# Designing an antibody Fv against an acyl carrier protein

The target is the acyl carrier protein of Phenylobacterium aquaticum.

Target sequence: MIERIRKLVAEFAGTNVDVGKLGDDGDLYRAGMTSHASVQLMLGLEEAFDIEFPEDLLTPDTFSSISAIAKALDGLGVGVAS

Starting Fv, with each chain numbered sequentially: VH: DVQLQESGPSLVKPSQTLSLTCSVTGDSISLNAYSWIRKFPGNRLEYMGYVFWDGATLYNPSLKSRISITRDTSKNQYYLDLNSVTTEDTATYYCANVVTMYWGQGTLVTVSA VL: DIVLTQSPATLSVTPGNSVSLSCRASQSVERFLHWYQQKSHESPRLLIKYAHRLASGIPSRFRGRGRGTRFRLSINSVETEDFGMYFCQQVLKDPTTFGGGTKLEIK

The two are predicted to dock like this:
């Protein structure tokens, strides 16, 4: 899951973000992700993981780091079969 | 649940500025992204612009010189100003949440002398 | 801008029959295409997300298909509440754009 998230961050978070130098807890906004890019990343995550983020997770903090995204997806049951 | 309500004048004269308000309840606008969309007579829809949770905007290039989207987070409202209107700006104007894709009820604005 | 062309412009159907509506994009939008229903004097209602995913509360008689440039919305056994306008929207490339709509009306 983390590796899929990292790939999507590299694709959607914008050209200013060097994902190769970013730890899982690294702040994506401080690394250069814009608000527009964060919305694109959220949409990309929904498509990639076949999910809908509930309204209470549609906040800037949810998409602030790779680990924050992973925590949100785990809370939604992504990768849990039964 | 989130509710969106458009308000403003239903009639605007040519060359004036069209000004509308979107009032949001059930959520804070500082936590989400919102847009304006309009529907022309004949059912054509046009995206106008976004405003994001940090106040940044992204406008349709076709409107860039005439459009301004602003917000007041203390009132939980965001605003549309469209300058120098003509009769071709007559439309139903909607505000919408970008992420959840919920739309307000819409407000008809007629531009007429 | 990405142009979305919807056809037919108007589709007349007897309730109980099935229909299919078309949306064609001028360039690939992958699966980043949504469908909306709009009845008279109402706001648009989301039906289908990402070409194929049924939005919350939408009946299973609605189905979306497609990828790339060619998309279809089908309605199995049309009900009287289904009459109205249907729009597609692409969300891959800014500015987001909408199709011209298909009017579904009673035959």
């Amino acid at each position: 899951m983390i590796e899929r998230i990292r790939k999507l961050v590299a694709e959607f978070a914008g050209t200013n973000v060097d994902v190769g130098k970013l730890g899982d807890d690294g702040d994506l906004y401080r690394a250069g992700m814009t608000s527009h890019a964060s919305v694109q990343l959220m949409l990309g995550l929904e498509e990639a993981f076949d999910i809908e983020f509930p309204e209470d997770l549609l906040t800037p903090d949810t998409f602030s780091s790779i680990s924050a995204i992973a925590k949100a997806l785990d809370g939604l049951g992504v990768g849990v079969a039964s | 649940d989130v509710q969106l309500q458009e308000s403003g004048p239903s009639l605007v004269k040519p060359s004036q500025t069209l000004s509308l308000t979107c009032s949001v309840t059930g959520d804070s606008i500082s936590l989400n992204a919102y847009s304006w969309i309009r529907k022309f007579p004949g059912n054509r829809l046009e995206y106008m612009g976004y405003v994001f949770w940090d106040g940044a905007t992204l406008y349709n290039p076709s409107l860039k010189s005439r459009i301004s989207i602003t917000r007041d987070t203390s009132k939980n409202q965001y605003y549309l100003d469209l300058n120098s209107v003509t009769t071709e700006d007559t439309a139903t104007y909607y505000c919408a949440n970008v992420v959840t894709m919920y739309w307000g009820q819409g407000t008809l604005v007629t531009v007429s002398a | 801008d990405i142009v979305l062309t919807q056809s037919p412009a108007t589709l007349s159907v007897t309730p109980g029959n099935s229909v299919s509506l078309s949306c064609r994009a001028s360039q690939s939008v992958e699966r980043f295409l949504h469908w909306y229903q709009q009845k008279s004097h109402e706001s648009p209602r989301l039906l289908i997300k990402y070409a194929h995913r049924l939005a919350s509360g939408i009946p299973s008689r609605f189905r979306g298909r497609g990828r790339g440039t060619r998309f279809r919305l089908s309605i199995n056994s049309v009900e009287t509440e289904d009459f109205g306008m249907y729009f597609c929207q692409q969300v891959l490339k800014d500015p987001t754009t909408f199709g011209g709509g298909t009017k579904l009306e009673i035959k």

All structures and binding changes here are computer predictions, not measurements.

## 1. VH Phe52Tyr and VH Asp54Thr

Q: Are VH Phe52Tyr and VH Asp54Thr predicted to make the binder stickier?

A: No, far less sticky. In the starting design, our first template, these CDR-H2 residues grip the start of a target helix: Phe52 lies against the target's Ser35, His36 and Val39, while Asp54 hydrogen-bonds to Ser35. The mutant has no reliable predicted pose, and either change could be responsible.

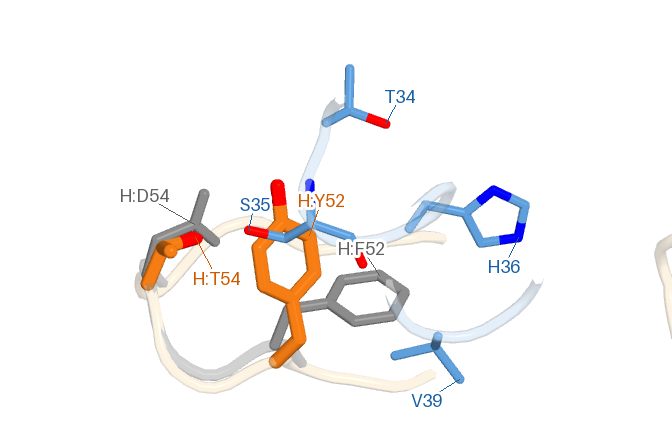
VH Phe52Tyr and Asp54Thr laid onto the earlier design's pose, with old side chains gray, new ones orange and target Thr34, Ser35, His36 and Val39 blue. The close-ups each come from a single predicted structure, whose polar contacts are dashed; the description keeps to bonds found in a majority of the models.

## 2. VH Leu58Val and VL Phe32Thr

Q: Can I order VH Leu58Val with VL Phe32Thr without worrying about losing binding?

A: No, predicted binding drops. VH Leu58 in CDR-H2 rests on target His36, and VL Phe32 in CDR-L1 on target Glu47. Both replacements are shorter and may fail to reach their partners, but the mutant's placement is too uncertain to tell.

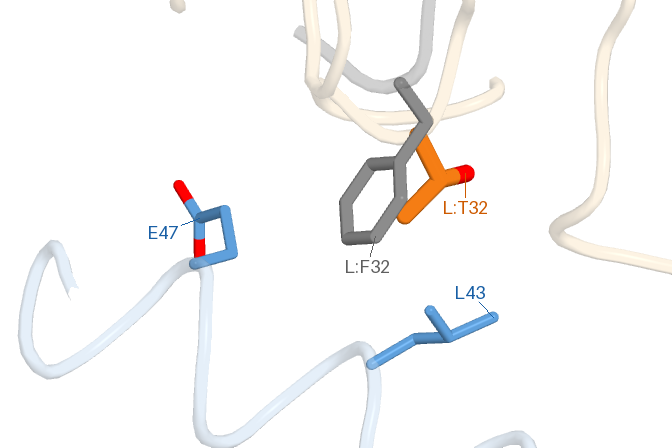
VL Phe32Thr near target Leu43 and Glu47.

## 3. VH Val99Ile

Q: Good or bad for predicted binding: VH Val99Ile?

A: Neither. This CDR-H3 residue touches target Met42 and Leu58 as either valine or isoleucine. The greasy patch seems to accept an extra carbon without rewarding it, so the template stays.

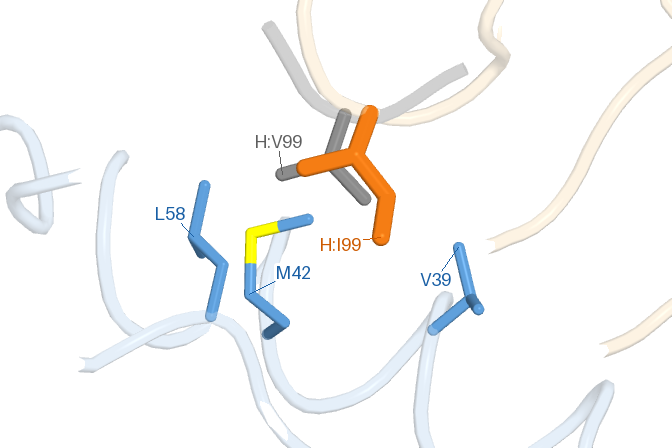
VH Val99Ile beside target Val39, Met42 and Leu58.

## 4. VH Phe52Tyr and VL Arg53Lys

Q: Following VH Phe52Tyr and VL Arg53Lys, how does the binder compare with the template?

A: It is predicted to bind comparably. VH Tyr52 keeps the ring's contacts and adds a hydrogen bond to target His36. In CDR-L2, Lys53 retains arginine's salt bridge to target Asp50 and its bond to the Ile51 backbone, but loses the one to the Glu46 backbone. Neither change is kept. Since tyrosine is tolerated here, suspicion for mutant 1 shifts to VH Asp54Thr.

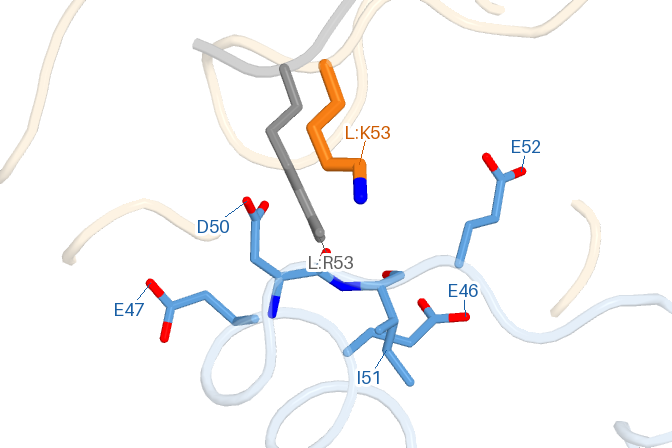
VL Arg53Lys among target Glu46, Glu47, Asp50, Ile51 and Glu52.

## 5. VL Arg31Trp and VL Phe32Trp

Q: Do VL Arg31Trp and VL Phe32Trp help or hurt?

A: They hurt predicted binding. Both original CDR-L1 residues lean on target Glu47, and the mutant cannot be placed with confidence. Adjacent tryptophans may be too bulky, and the pair also removes a positive charge facing an acidic surface.

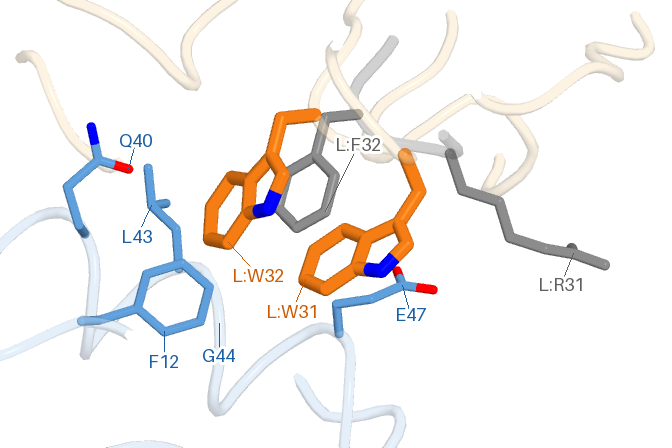
VL Arg31Trp and Phe32Trp near target Phe12, Gln40, Leu43, Gly44 and Glu47.

## 6. VH Ile29Val and VH Val98Phe

Q: Should VH Ile29Val and VH Val98Phe make the binder stickier?

A: Yes, it is predicted to be stickier. In CDR-H3, Val98 only grazes target Val39, whereas Phe98 reaches both Val39 and Leu43. VL Phe32 and VL Tyr50 now meet Leu43 too, and VH Tyr102 hydrogen-bonds to target Glu55, though VL Arg53 loses its bond to the target's Ile51 backbone.

Position 29 in CDR-H1 makes no lasting contact either way. Better burial of the target's hydrophobic surface around the new ring is thus the likelier explanation, although the changes are not tested apart. Both enter the template.

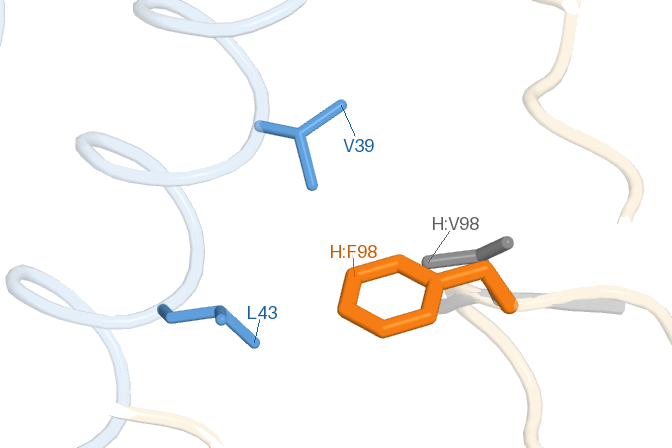
VH Val98Phe against target Val39 and Leu43.

## 7. VH Thr57Val and VH Val99Leu

Q: Can I order VH Thr57Val with VH Val99Leu without losing binding?

A: Yes, binding is expected to hold steady. Position 57 in CDR-H2 has no consistent target contact before or after. Leu99 adds target Val39 to the existing Met42 and Leu58 contacts, to no evident benefit. As with isoleucine, a larger aliphatic residue seems merely acceptable, and the template is unchanged.

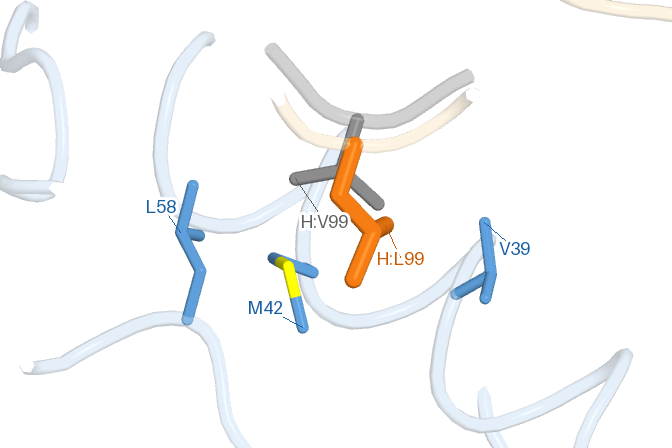
VH Val99Leu beside target Val39, Met42 and Leu58.

## 8. VH Asp54Asn

Q: Good or bad for predicted binding: VH Asp54Asn?

A: Very bad. Asp54 hydrogen-bonds to target Ser35, and with asparagine no dependable pose emerges. The two side chains are nearly the same shape, which suggests that the charge matters. A carboxylate is a strong hydrogen-bond acceptor and suits the start of a helix, where backbone NH groups are exposed. That would also fit the loss with threonine in mutant 1.

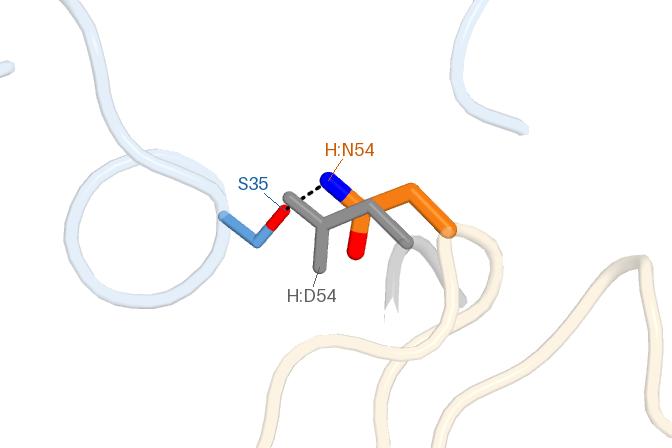
VH Asp54Asn next to target Ser35.

## 9. VH Asn32Ser and VL Ala55Glu

Q: Following VH Asn32Ser and VL Ala55Glu, how does binding compare with the template?

A: It is comparable in the prediction. Serine gives up asparagine's faint touch between CDR-H1 and target Leu58. In CDR-L2, glutamate replaces a noncontacting alanine and brings a negative charge near target Glu52. Any repulsion appears cheap, perhaps because water screens it. Neither change is carried forward.

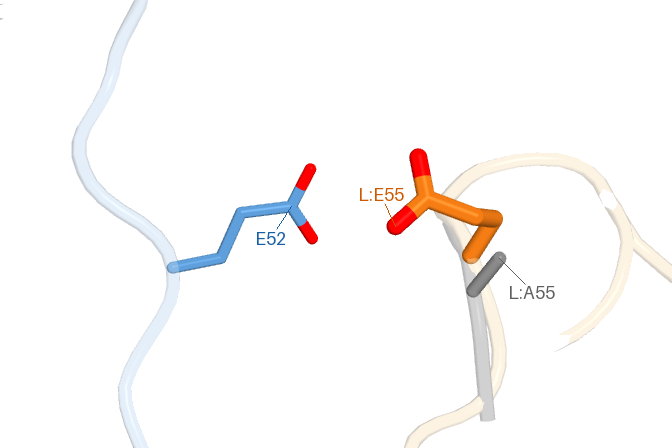
VL Ala55Glu near target Glu52.

## 10. VL Asp94Ser

Q: Does VL Asp94Ser help or hurt?

A: It helps predicted binding, and joins the template. Asp94 in CDR-L3 touches and hydrogen-bonds to target His36, while serine only brushes it. Meanwhile, the backbone of VL Val91 gains a hydrogen bond to target Gln40. Shedding a negative charge against this acidic protein, or letting the loop settle differently, may be worth more than the lost bond.

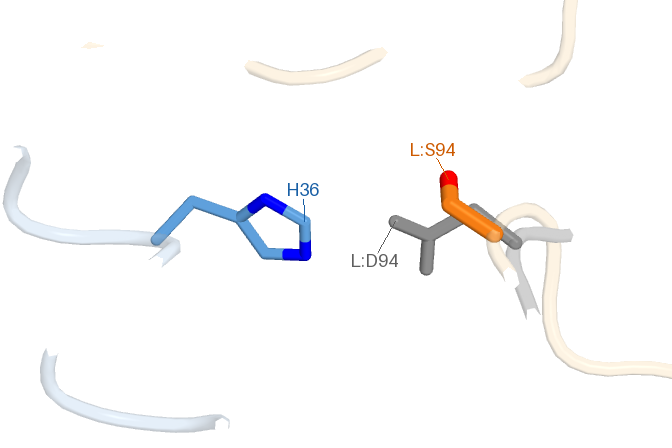
VL Asp94Ser beside target His36.

## 11. VL Phe32Lys and VL Tyr50Leu

Q: Are VL Phe32Lys and VL Tyr50Leu expected to make the binder stickier?

A: No, much less sticky. By now Phe32 nestles among target Phe12, Leu43, Gly44 and Glu47, and lysine trades all that for a hydrogen bond to Gln40. In CDR-L2, Leu50 still touches target Glu46 and Glu47 but loses tyrosine's Leu43 contact and its hydrogen bond to Glu46. VL Arg53 regains its bond to the target's Ile51 backbone, apparently poor compensation for pulling both rings off Leu43.

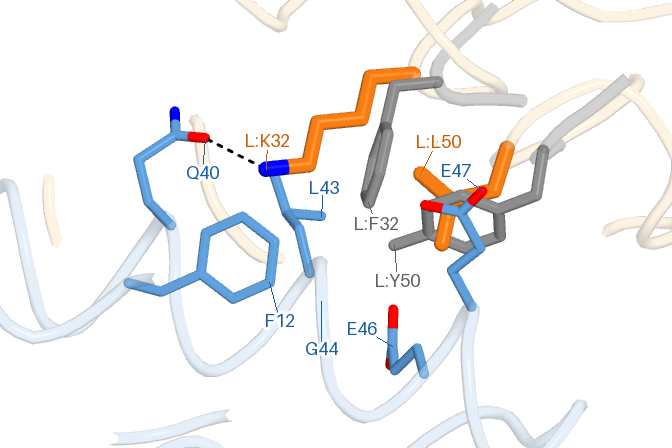
VL Phe32Lys and Tyr50Leu facing target Phe12, Gln40, Leu43, Gly44, Glu46 and Glu47.

## 12. VL Phe32Val

Q: Can I order VL Phe32Val without worrying about binding?

A: No, predicted binding falls sharply, and no trustworthy pose remains. This single change shows that position 32 matters in its own right. Valine is hydrophobic, but probably too short to fill the space phenylalanine occupies between target Phe12, Leu43, Gly44 and Glu47. Threonine in mutant 2 has much the same shape.

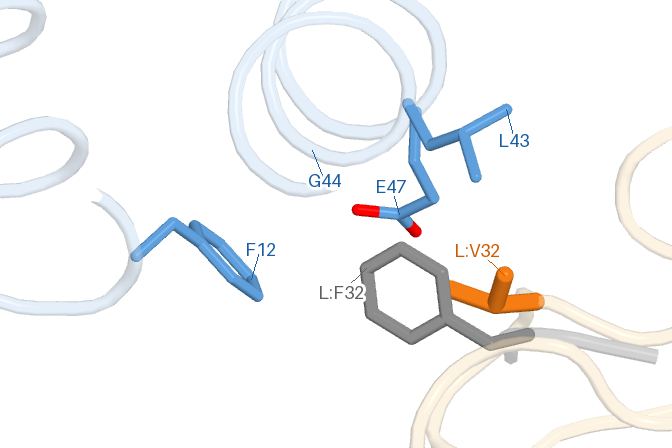
VL Phe32Val near target Phe12, Leu43, Gly44 and Glu47.

## 13. VH Ser28Thr and VL Glu30Arg

Q: Good or bad for predicted binding: VH Ser28Thr with VL Glu30Arg?

A: Very good, and both enter the template. In CDR-L1, Glu30 sits near the like-charged target Glu11, and arginine turns that repulsion into a salt bridge.

In CDR-H1, Thr28 only skims target Glu55, where serine had no steady contact, but its neighbours engage. VH Val29 meets target Glu55 and Leu58, and VH Ser30 forms a backbone-to-backbone hydrogen bond with that leucine. VH Trp53 loses its packing against target Ser38 and Val39. The charge reversal is an appealing explanation, but the CDR-H1 contacts could contribute too.

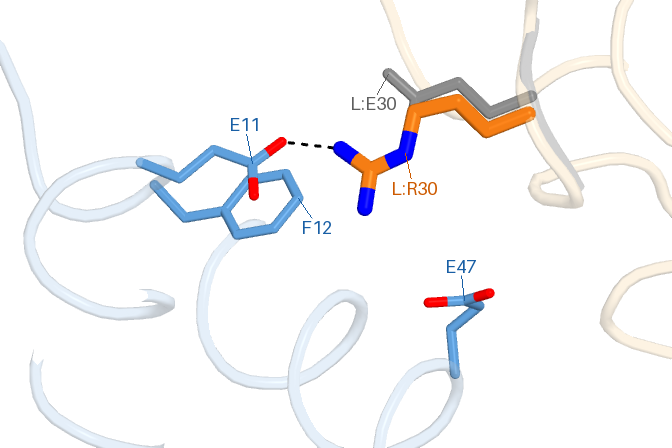
VL Glu30Arg with target Glu11, Phe12 and Glu47.

## 14. VH Tyr102Ile and VL Ser94Arg

Q: Following VH Tyr102Ile and VL Ser94Arg, how does the binder compare with the template?

A: Its modelled binding is about the same. Tyr102 in CDR-H3 now makes only a glancing contact with target Glu55, which isoleucine drops. VL Arg94 hydrogen-bonds to the backbone of target His36. With both serine and arginine acceptable, being rid of aspartate may be what counts at 94. The template stays.

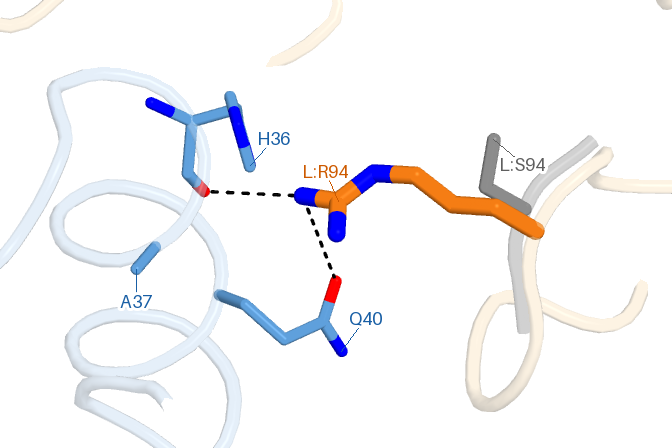
VL Ser94Arg near target His36, Ala37 and Gln40.

## 15. VL Arg31Thr and VL Phe32Leu

Q: Do VL Arg31Thr and VL Phe32Leu help or hurt?

A: Neither, by prediction, and they are not kept. Thr31 loses arginine's salt bridge to target Glu47 but still touches and hydrogen-bonds to it. Leu32 holds on to target Phe12, Leu43 and Glu47, missing only Gly44, while several CDR-L2 polar contacts reshuffle. Position 32 apparently need not be aromatic: leucine seems to have the reach that valine lacks and the nonpolar tip that lysine lacks, without tryptophan's bulk.

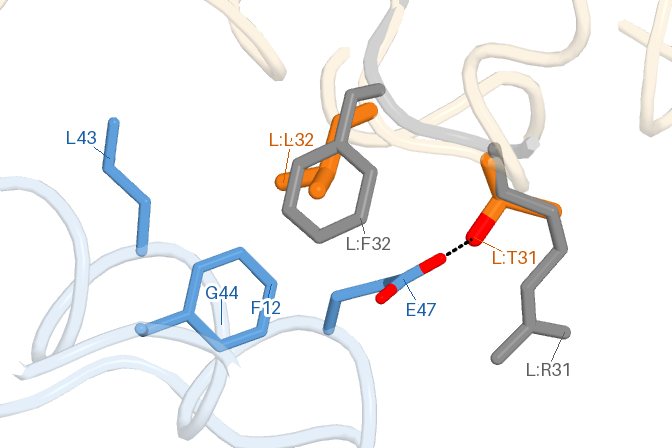
VL Arg31Thr and Phe32Leu against target Phe12, Leu43, Gly44 and Glu47.

## 16. VH Leu58Phe

Q: Is VH Leu58Phe predicted to make the binder stickier?

A: No, about equally sticky. Phenylalanine rests on target His36 as leucine does, and VL Ser94 picks up a hydrogen bond to that histidine. Leucine seems to cover it well enough already, and stays in the template.

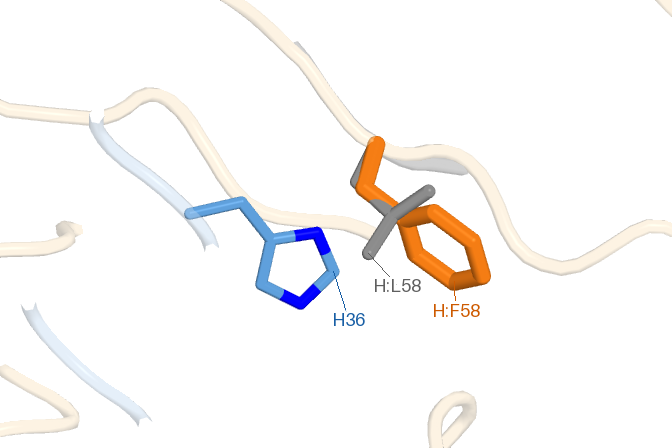
VH Leu58Phe beside target His36.

## 17. VL Arg31Ile and VL Tyr50Leu

Q: Can I order VL Arg31Ile with VL Tyr50Leu without losing binding?

A: No, binding is expected to drop. Ile31 still touches target Glu47 but forms neither arginine's salt bridge nor its hydrogen bond. Leu50 loses the hydrogen bond to target Glu46 and only grazes Leu43, Glu46 and Glu47.

Elsewhere, gains such as a salt bridge from VL Arg30 to target Glu47 come with losses, including VH Val99's contact with target Met42. Both changes remove polar partners from the target's glutamates, a plausible cost, though neither is tested alone.

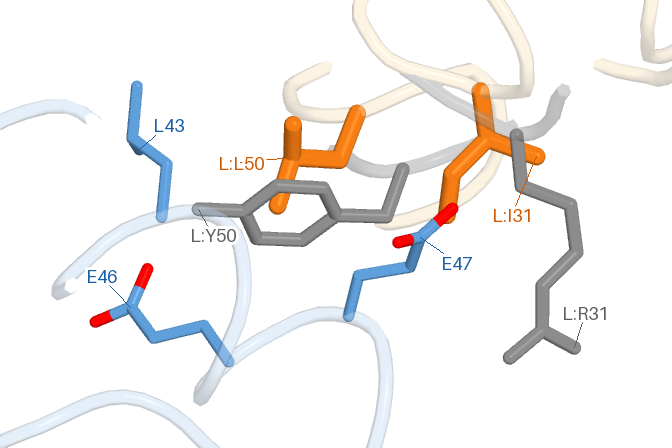
VL Arg31Ile and Tyr50Leu facing target Leu43, Glu46 and Glu47.

## What this target wants from a binder

The best design is mutant 13, predicted to bind far better than the start, with a confidently modelled interface. It carries VH Ser28Thr, Ile29Val and Val98Phe, plus VL Glu30Arg and Asp94Ser.

Final sequence: VH: DVQLQESGPSLVKPSQTLSLTCSVTGDTVSLNAYSWIRKFPGNRLEYMGYVFWDGATLYNPSLKSRISITRDTSKNQYYLDLNSVTTEDTATYYCANFVTMYWGQGTLVTVSA VL: DIVLTQSPATLSVTPGNSVSLSCRASQSVRRFLHWYQQKSHESPRLLIKYAHRLASGIPSRFRGRGRGTRFRLSINSVETEDFGMYFCQQVLKSPTTFGGGTKLEIK

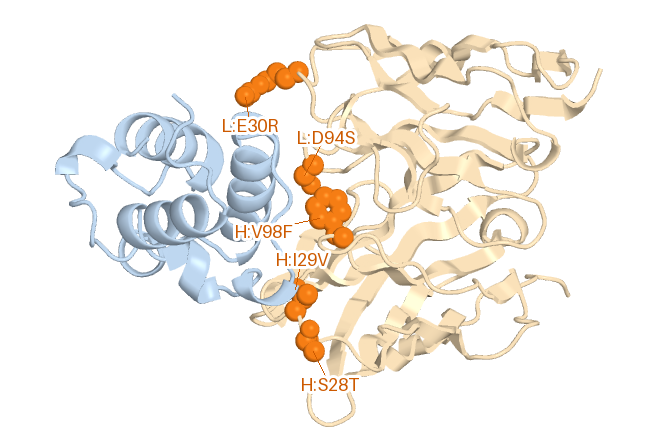
The whole final complex, with the target pale blue, the binder pale orange and side chains that differ from the start as orange spheres.

The predictions favor a hydrophobic centre over the target's Phe12, Val39, Met42, Leu43 and Leu58. That means phenylalanine at VH 98, valine, isoleucine or leucine at VH 99, and phenylalanine or leucine at VL 32. VH Leu31 and VH Trp53 extend this surface toward target Pro60, though neither is varied here.

Near target Ser35 and His36, they favor aspartate at VH 54, a ring at VH 52, leucine or phenylalanine at VH 58, and serine or arginine at VL 94.

Along the target's acidic rim, they favor positive charges and hydrogen-bond donors: VL Arg30 for Glu11, arginine or threonine at VL 31 for Glu47, VL Tyr50 for Glu46, VL Lys49 for Glu46 and Glu52, and arginine or lysine at VL 53 for Asp50.

The clearest things to avoid, by these predictions, are neutralizing VH Asp54, shrinking VL 32 to valine and keeping aspartate at VL 94. On evidence from paired changes only, also be wary of glutamate at VL 30, isoleucine or tryptophan at VL 31, threonine, lysine or tryptophan at VL 32, and leucine at VL 50.